An antibody against this site on an Imm11 family protein from Flavobacteriales has to cover exposed aromatic side chains while accommodating the charges around them. The surface is mostly loops, with acidic residues in one region and lysines in another, so nonpolar packing and polar pairing must be arranged side by side.

Target sequence: MKYYFLKHIINEGDIYIPFEYGDSITLLRDNKDSKLKKIPFVGKKETDYYAVTGHVISNHFKTFLELNTIPNIEFIPITFENKKKEELKAYAIKFTTTEDCIDPEKSDVVILLDTIREINKISFKKDFNMKFFLIKGYDYEIVVDNDMKEAMEKSNLKGISFTVIDENYKF

Starting antibody Fv, VH and VL: VH: QVQLQQSGAELARPGASVKLSCKASGYNITERVIQWLKQRPGQGLEWIGAIFIRDGYKKFTQKFKDKATLTADKSSTTAYMQLSSLASEDSAVYYCARFNTDYFPIAYWGQGTTLTVSS VL: QAVVTQESALTTSPGETVTLTCRSSTGIDEDSTLVNWVQEKPDHLFTGLIGGTDDRGPGVPARFSGSLIGDKAALIITGAQTEDEAIYFCALEYGGIWVFGGGTKLTVL

Predicted complex (target, then binder):
Amino acid sequence: MKYYFLKHIINEGDIYIPFEYGDSITLLRDNKDSKLKKIPFVGKKETDYYAVTGHVISNHFKTFLELNTIPNIEFIPITFENKKKEELKAYAIKFTTTEDCIDPEKSDVVILLDTIREINKISFKKDFNMKFFLIKGYDYEIVVDNDMKEAMEKSNLKGISFTVIDENYKF
Amino acid sequence: QVQLQQSGAELARPGASVKLSCKASGYNITERVIQWLKQRPGQGLEWIGAIFIRDGYKKFTQKFKDKATLTADKSSTTAYMQLSSLASEDSAVYYCARFNTDYFPIAYWGQGTTLTVSS
Amino acid sequence: QAVVTQESALTTSPGETVTLTCRSSTGIDEDSTLVNWVQEKPDHLFTGLIGGTDDRGPGVPARFSGSLIGDKAALIITGAQTEDEAIYFCALEYGGIWVFGGGTKLTVL
């Protein structure tokens, strides 16, 4: 069973949300008070992944996920605005569960207060099988299986890449 | 009052590793990104990378991806940078810094930590 | 990776308007590039002046402004003062990665 981290790729001119607004995104996704109500975006070239923090995606990517019937996710609409007052209508993915999928005996990770602080080696539990999920305690990188990776490639989703999770992966 | 207090000067041998710290006070560290920068003597600033403390998300300049490891401890309000496989070019002053609010300039800087790598 | 270039040194006089510039080998696009300006005074005293290309930080004097002029980012000091003698760095953001220029030493005589 092969699993991959879904990576955000920003090509020249791509639309994205600057990294420094990550806490404002997560507050809005979680319906909490945010001091910054109008979160800016930059870029002008269409793409499908806008920010890792909050897992902010395009309508195209949202539609893809809906057609693939992914359990345990909700889509929270967030409108972003650039300096020209142009709007970007996007969606933050809210995961309703995270997965206890790491084999503790075959993995080498440092966990503190239910959060993975370091990764030297990840092994998945033998019977674990999901297509699109977050690892419990490591919830900023989406994980996909090989079938989902191939489906995303066939859908021509832009602004993403995949990093295999093998014994050499480090965090 | 926001403050970033960095650990003291370090002396290291080539090939060793060092872990630098940056303790935040005066705000909730989990609400802000911590940036790390390098300044060699007589040189400008280099941006190493950043960590979003809430969830541990990280970004690095390609040059530093295999050199630097960024971590944080929410309970002690401290960010860390580990530098590995030290060489003479790693001798520099290292800064932690953060933005003022969500978008405004990089307003708060630590005092810097001097690292000297010599045999 | 982009190379960010600044004037190495500029000289001005009190009361004058001076413009520091910042250019990139990959270009600056007003829609896609964010610019930060940082002041370094003696003893490694750093102050962030401008973020988001033209957003002045709290407590930063109004004489400092940021903009894009042609294919360059600019820091404009309107009515320079002797305490403005410092090194000024620009930093450009490309897809979540910041690249700093070499810094401009401003002398105010």

Numbering runs sequentially along each chain. The structures and binding outcomes described here all come from computation rather than experiment.

At the start, VH Val33, Ala50, Phe52 and Tyr57 gather around target Phe19, while acidic VL residues pair with target Lys44, Lys83 and Lys84. Each variant is built on, and compared with, the working design, meaning the best one so far.

## Variant 1: VL position 95

VL G95M is likely, relative to the starting design, beneficial for binding the target. The CDR-L3 glycine offers only a backbone hydrogen bond to target Tyr16. Methionine keeps that bond and reaches target Ile10 and Asn11, and this added packing plausibly explains the gain. The change is carried forward.

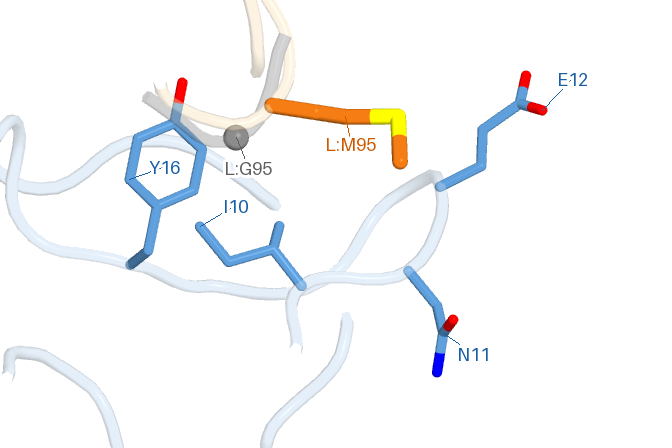
VL G95M beside target Ile10, Asn11 and Tyr16, with the old side chain gray, the new one orange and target residues blue. Dashes in these pictures mark polar contacts in a single prediction; the text follows the consensus of the predictions, so the two can differ.

## Variant 2: VH positions 32, 51 and 99

The VH R32Y, I51V and F99Y variant is predicted to be a weaker binder than the working design. Tyr32 cannot replace the arginine's salt bridge to target Asp23, Tyr99 loses the packing against target Glu20, and Val51 gives up a marginal contact with target Phe19. Any of these losses may contribute, and none of the changes is kept.

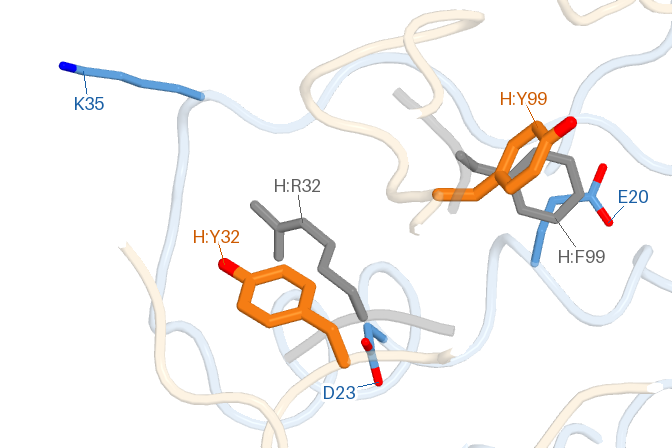
VH F99Y and R32Y with target Glu20, Asp23 and Lys35.

## Variant 3: CDR-H2 and CDR-L1

The modelled affinity conferred by VH A50R and R54W with VL D29E trails that of the working design. VL Glu29 gains a salt bridge to target Lys44, but VH Trp54 loses the arginine's hydrogen bond to target Thr26. VH Arg50 still meets target Phe19, while VH Val33 and Phe52 lose it, suggesting that the larger residue crowds its neighbours. The set is dropped.

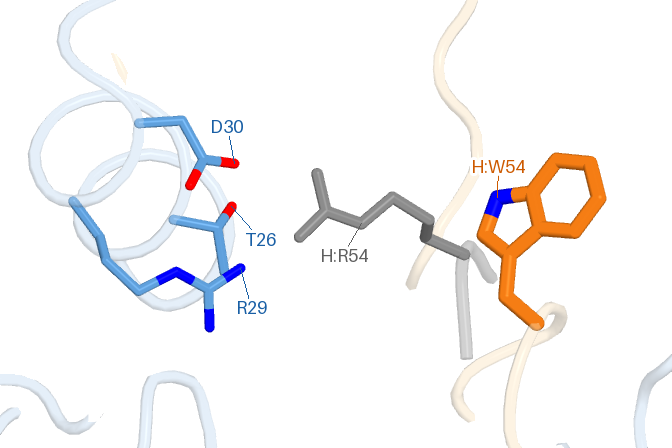
VH R54W with target Thr26, Arg29 and Asp30.

## Variant 4: VH 103, VL 55 and VL 94

Combining VH Y103R with VL D55N and Y94F greatly weakens predicted binding. Beforehand, VH Tyr103 rests against target Leu36 and Pro40, VL Asp55 pairs with target Lys83, and VL Tyr94 is peripheral. The variant cannot be placed reliably on the target, so its contacts are unknown. Arginine may suit a nonpolar patch near lysines poorly, but that is conjecture. The working design stands.

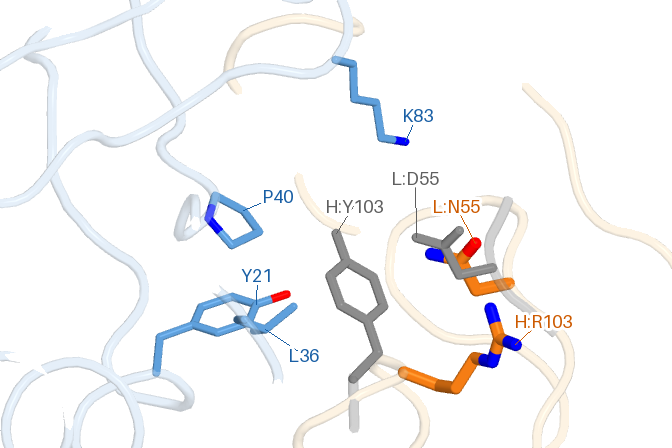
VH Y103R and VL D55N with target Tyr21, Leu36, Pro40 and Lys83.

## Variant 5: CDR-H2 and CDR-L3

If VH F52L and D55T and VL G96N are introduced, binding is expected to improve greatly. The pose shifts, with the smaller VH Leu52 lying against target Phe19, Glu20 and Gly22. VH Thr55 removes a negative charge near target Asp139 and hydrogen-bonds to target Asp23, which also engages the backbone of VH residues 53 to 55.

VL Asn96 packs against target Tyr16 and Phe19 and bonds to the latter's backbone, where glycine offered little. Reduced repulsion and new hydrogen bonds probably both help, though no single change can be credited. All three are kept.

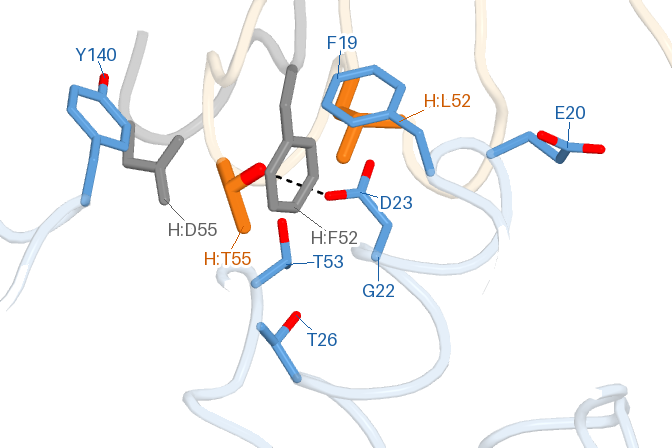
VH F52L and D55T with target Phe19, Glu20, Gly22, Asp23, Thr26 and Tyr140.

## Variant 6: VL position 31

VL D31N is likely neutral for binding, relative to the working design. The salt bridge to target Lys84 becomes a hydrogen bond, and the backbone bond to target Gly43 survives. A neutral polar partner therefore seems sufficient here. Aspartate stays.

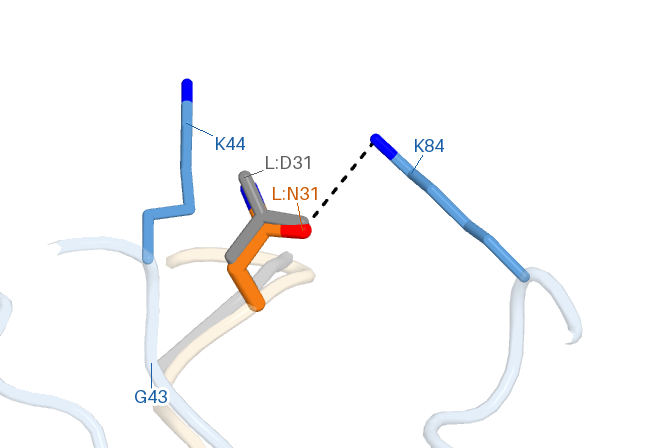
VL D31N with target Gly43, Lys44 and Lys84.

## Variant 7: VH 58, VH 100 and VL 55

The variant carrying VH K58T and N100E with VL D55N is computed to be a stronger binder than the working design. VH Glu100 reaches target Glu20 and Tyr21, whereas asparagine had no stable contact. VH position 58 still only grazes target Phe19, and VL Asn55 gives up the salt bridge to target Lys83. The new packing is the most visible gain, but these contacts do not establish which change helps. All three are carried forward.

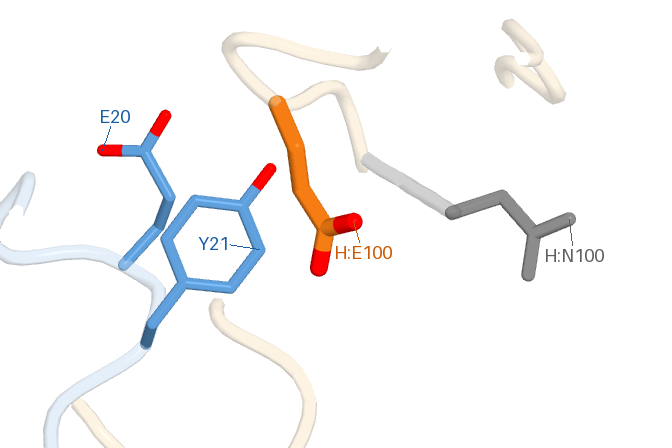
VH N100E with target Glu20 and Tyr21, the old binder laid onto the new pose.

## Variant 8: VL positions 31, 93 and 94

The predicted affinity conferred by VL D31L, E93R and Y94D falls below that of the working design. Arg93 turns a repulsion with target Glu20 into a salt bridge, but loses the hydrogen bond to target Tyr16. Leu31 touches target Lys84 without pairing with its charge, and Asp94 makes no lasting contact.

VH also loses polar links to target Asp23, Asp30 and Asp139, so fixing one charge mismatch apparently fails to offset the wider costs. The changes are discarded.

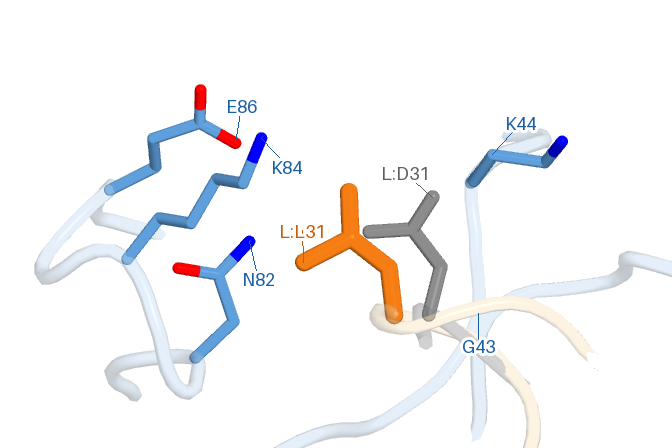
VL D31L with target Gly43, Lys44 and Lys84.

## Variant 9: VL position 54

VL D54Y has essentially no effect on computed binding. Tyrosine only brushes target Lys83, where aspartate formed a salt bridge, and VL Glu30 trades its bridge with target Lys84 for a backbone hydrogen bond to Lys83. These charge pairs may be worth little, as is common when water competes for them. Asp54 remains.

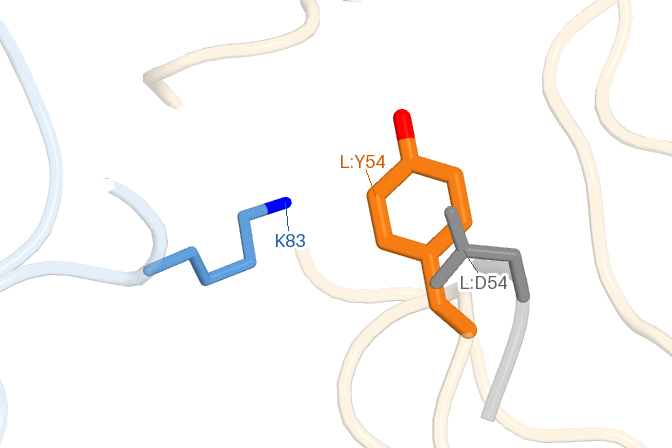
VL D54Y with target Lys83.

## Variant 10: VH position 100

If VH E100D is introduced, binding is predicted to stay about the same. Shorter by one methylene, aspartate loses the packing against target Glu20 and Tyr21. This cautions against attributing the gain in variant 7 to that packing. The working design keeps glutamate.

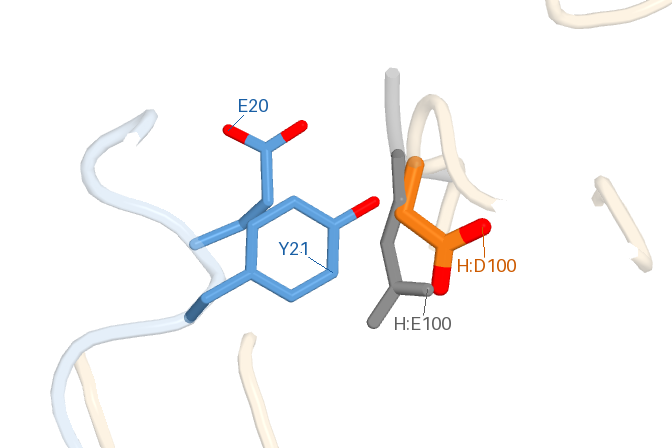
VH E100D with target Glu20 and Tyr21.

## Variant 11: VH 52, VH 103 and VL 96

VH L52T and Y103F with VL N96H are likely, relative to the working design, highly detrimental to binding. VH Thr52 retains only target Phe19 among the leucine's partners, and nearby VH Thr55 loses its bonds to target Asp23. VH Phe103 still meets target Pro40 but lacks the hydroxyl to bond with the backbone of target Phe41 and Lys83.

VL His96 keeps its hydrogen bond and broadens its packing, so the VH changes look the likelier causes, although neither is isolated. The set is rejected.

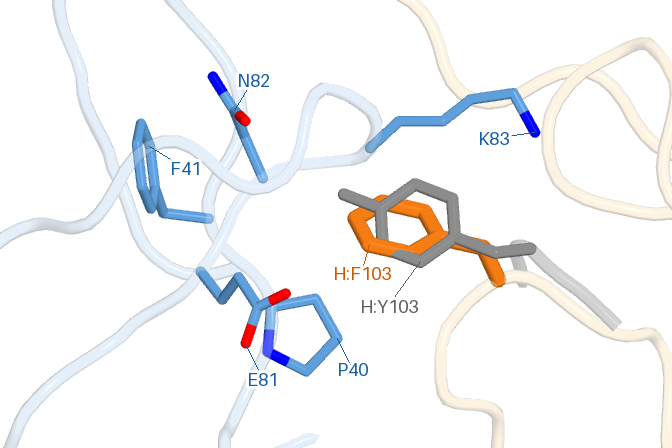
VH Y103F with target Pro40, Phe41, Asn82 and Lys83.

## Variant 12: VL position 95 again

The VL M95Q variant is about level with the working design in predicted binding. Glutamine preserves the backbone bond to target Tyr16 and the packing against target Ile10, and adds a hydrogen bond to the Ile10 backbone. Reaching this loop seems to matter more than being nonpolar. Methionine is retained.

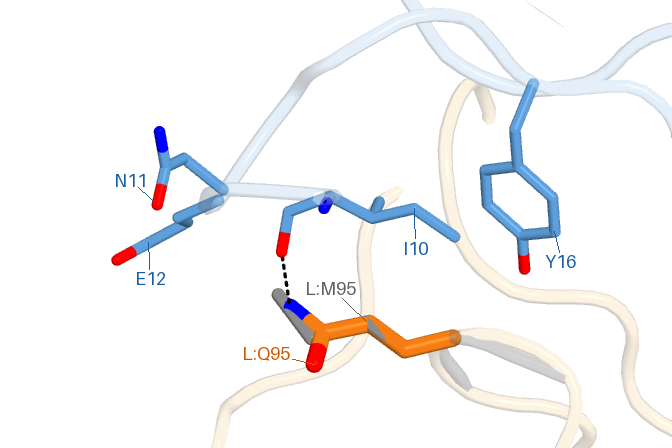
VL M95Q with target Ile10, Asn11 and Tyr16.

## Variant 13: VL position 34

The modelled affinity conferred by VL L34W roughly equals that of the working design. Leucine contacts target Val42, and tryptophan extends this to target Pro18, Tyr21 and Pro40. The contacts do not explain why the broader coverage brings no benefit. Leucine stays.

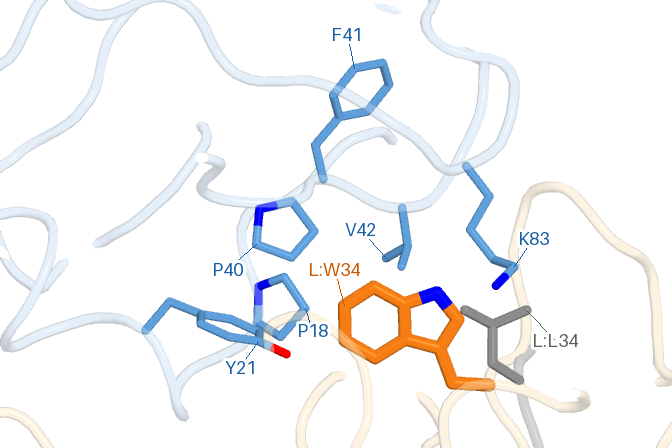
VL L34W with target Pro18, Tyr21, Pro40 and Val42.

## Variant 14: VH position 31

VH E31F weakens predicted binding. Glutamate hydrogen-bonds to target Ser24, Ser34 and the backbone of Lys35, while also lying against Leu27. Phenylalanine keeps only the Leu27 contact, which suggests that this spot needs a hydrogen-bond acceptor more than a nonpolar ring. The change is not kept.

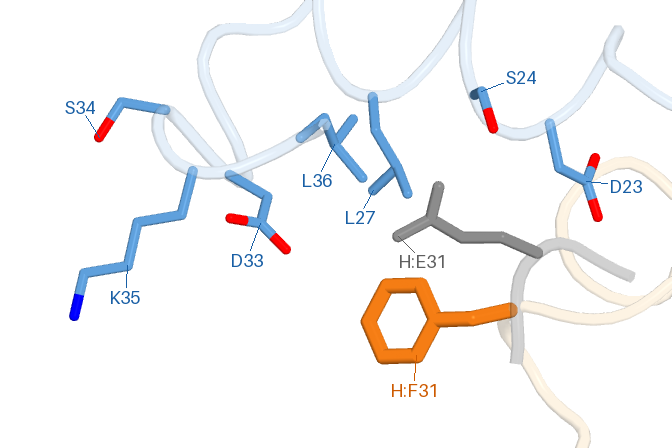
VH E31F with target Ser24, Leu27, Ser34 and Lys35.

## The resulting design and the target's preferences

The best design overall is variant 7, carrying VH F52L, D55T, K58T and N100E with VL D55N, G95M and G96N. It is predicted to bind far better than the start, and its interface is modelled with confidence.

Final sequence: VH: QVQLQQSGAELARPGASVKLSCKASGYNITERVIQWLKQRPGQGLEWIGAILIRTGYTKFTQKFKDKATLTADKSSTTAYMQLSSLASEDSAVYYCARFETDYFPIAYWGQGTTLTVSS VL: QAVVTQESALTTSPGETVTLTCRSSTGIDEDSTLVNWVQEKPDHLFTGLIGGTDNRGPGVPARFSGSLIGDKAALIITGAQTEDEAIYFCALEYMNIWVFGGGTKLTVL

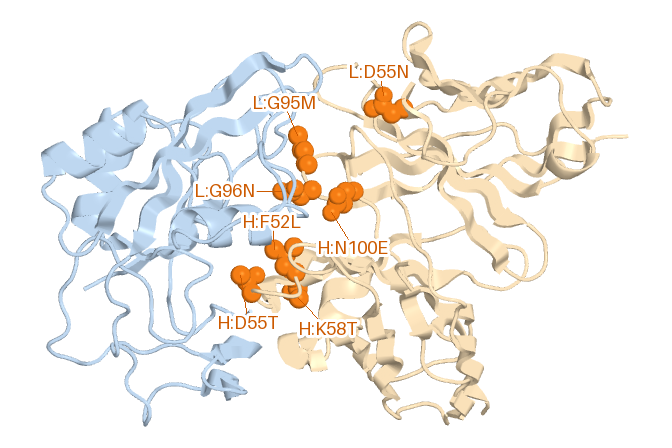
The whole final complex, with the target pale blue, the binder pale orange and side chains that differ from the start as orange spheres.

Around target Phe19 to Asp23, the predictions favor compact packing backed by hydrogen bonds: a small residue at VH 50, leucine at VH 52, neutral threonine at VH 55 and asparagine at VL 96. They also favor keeping VH Arg54 near target Thr26 and Asp30, and VH Tyr103, whose ring and hydroxyl both engage the target. These preferences rest on grouped changes.

Single changes give more direct support for an acceptor such as glutamate at VH 31, and for a side chain at VL 95 long enough to reach target Ile10, whether methionine or glutamine. The positions facing the target's lysines are more forgiving: VL 31 accepts asparagine and VL 54 accepts tyrosine.

The predictions argue against exchanging the hydrogen-bonding side chains at VH 31, 54 and 103 for more hydrophobic ones, and against combinations that loosen the hold of CDR-H2 on target Asp23. Extra bulk or a new salt bridge does not by itself ensure better predicted binding.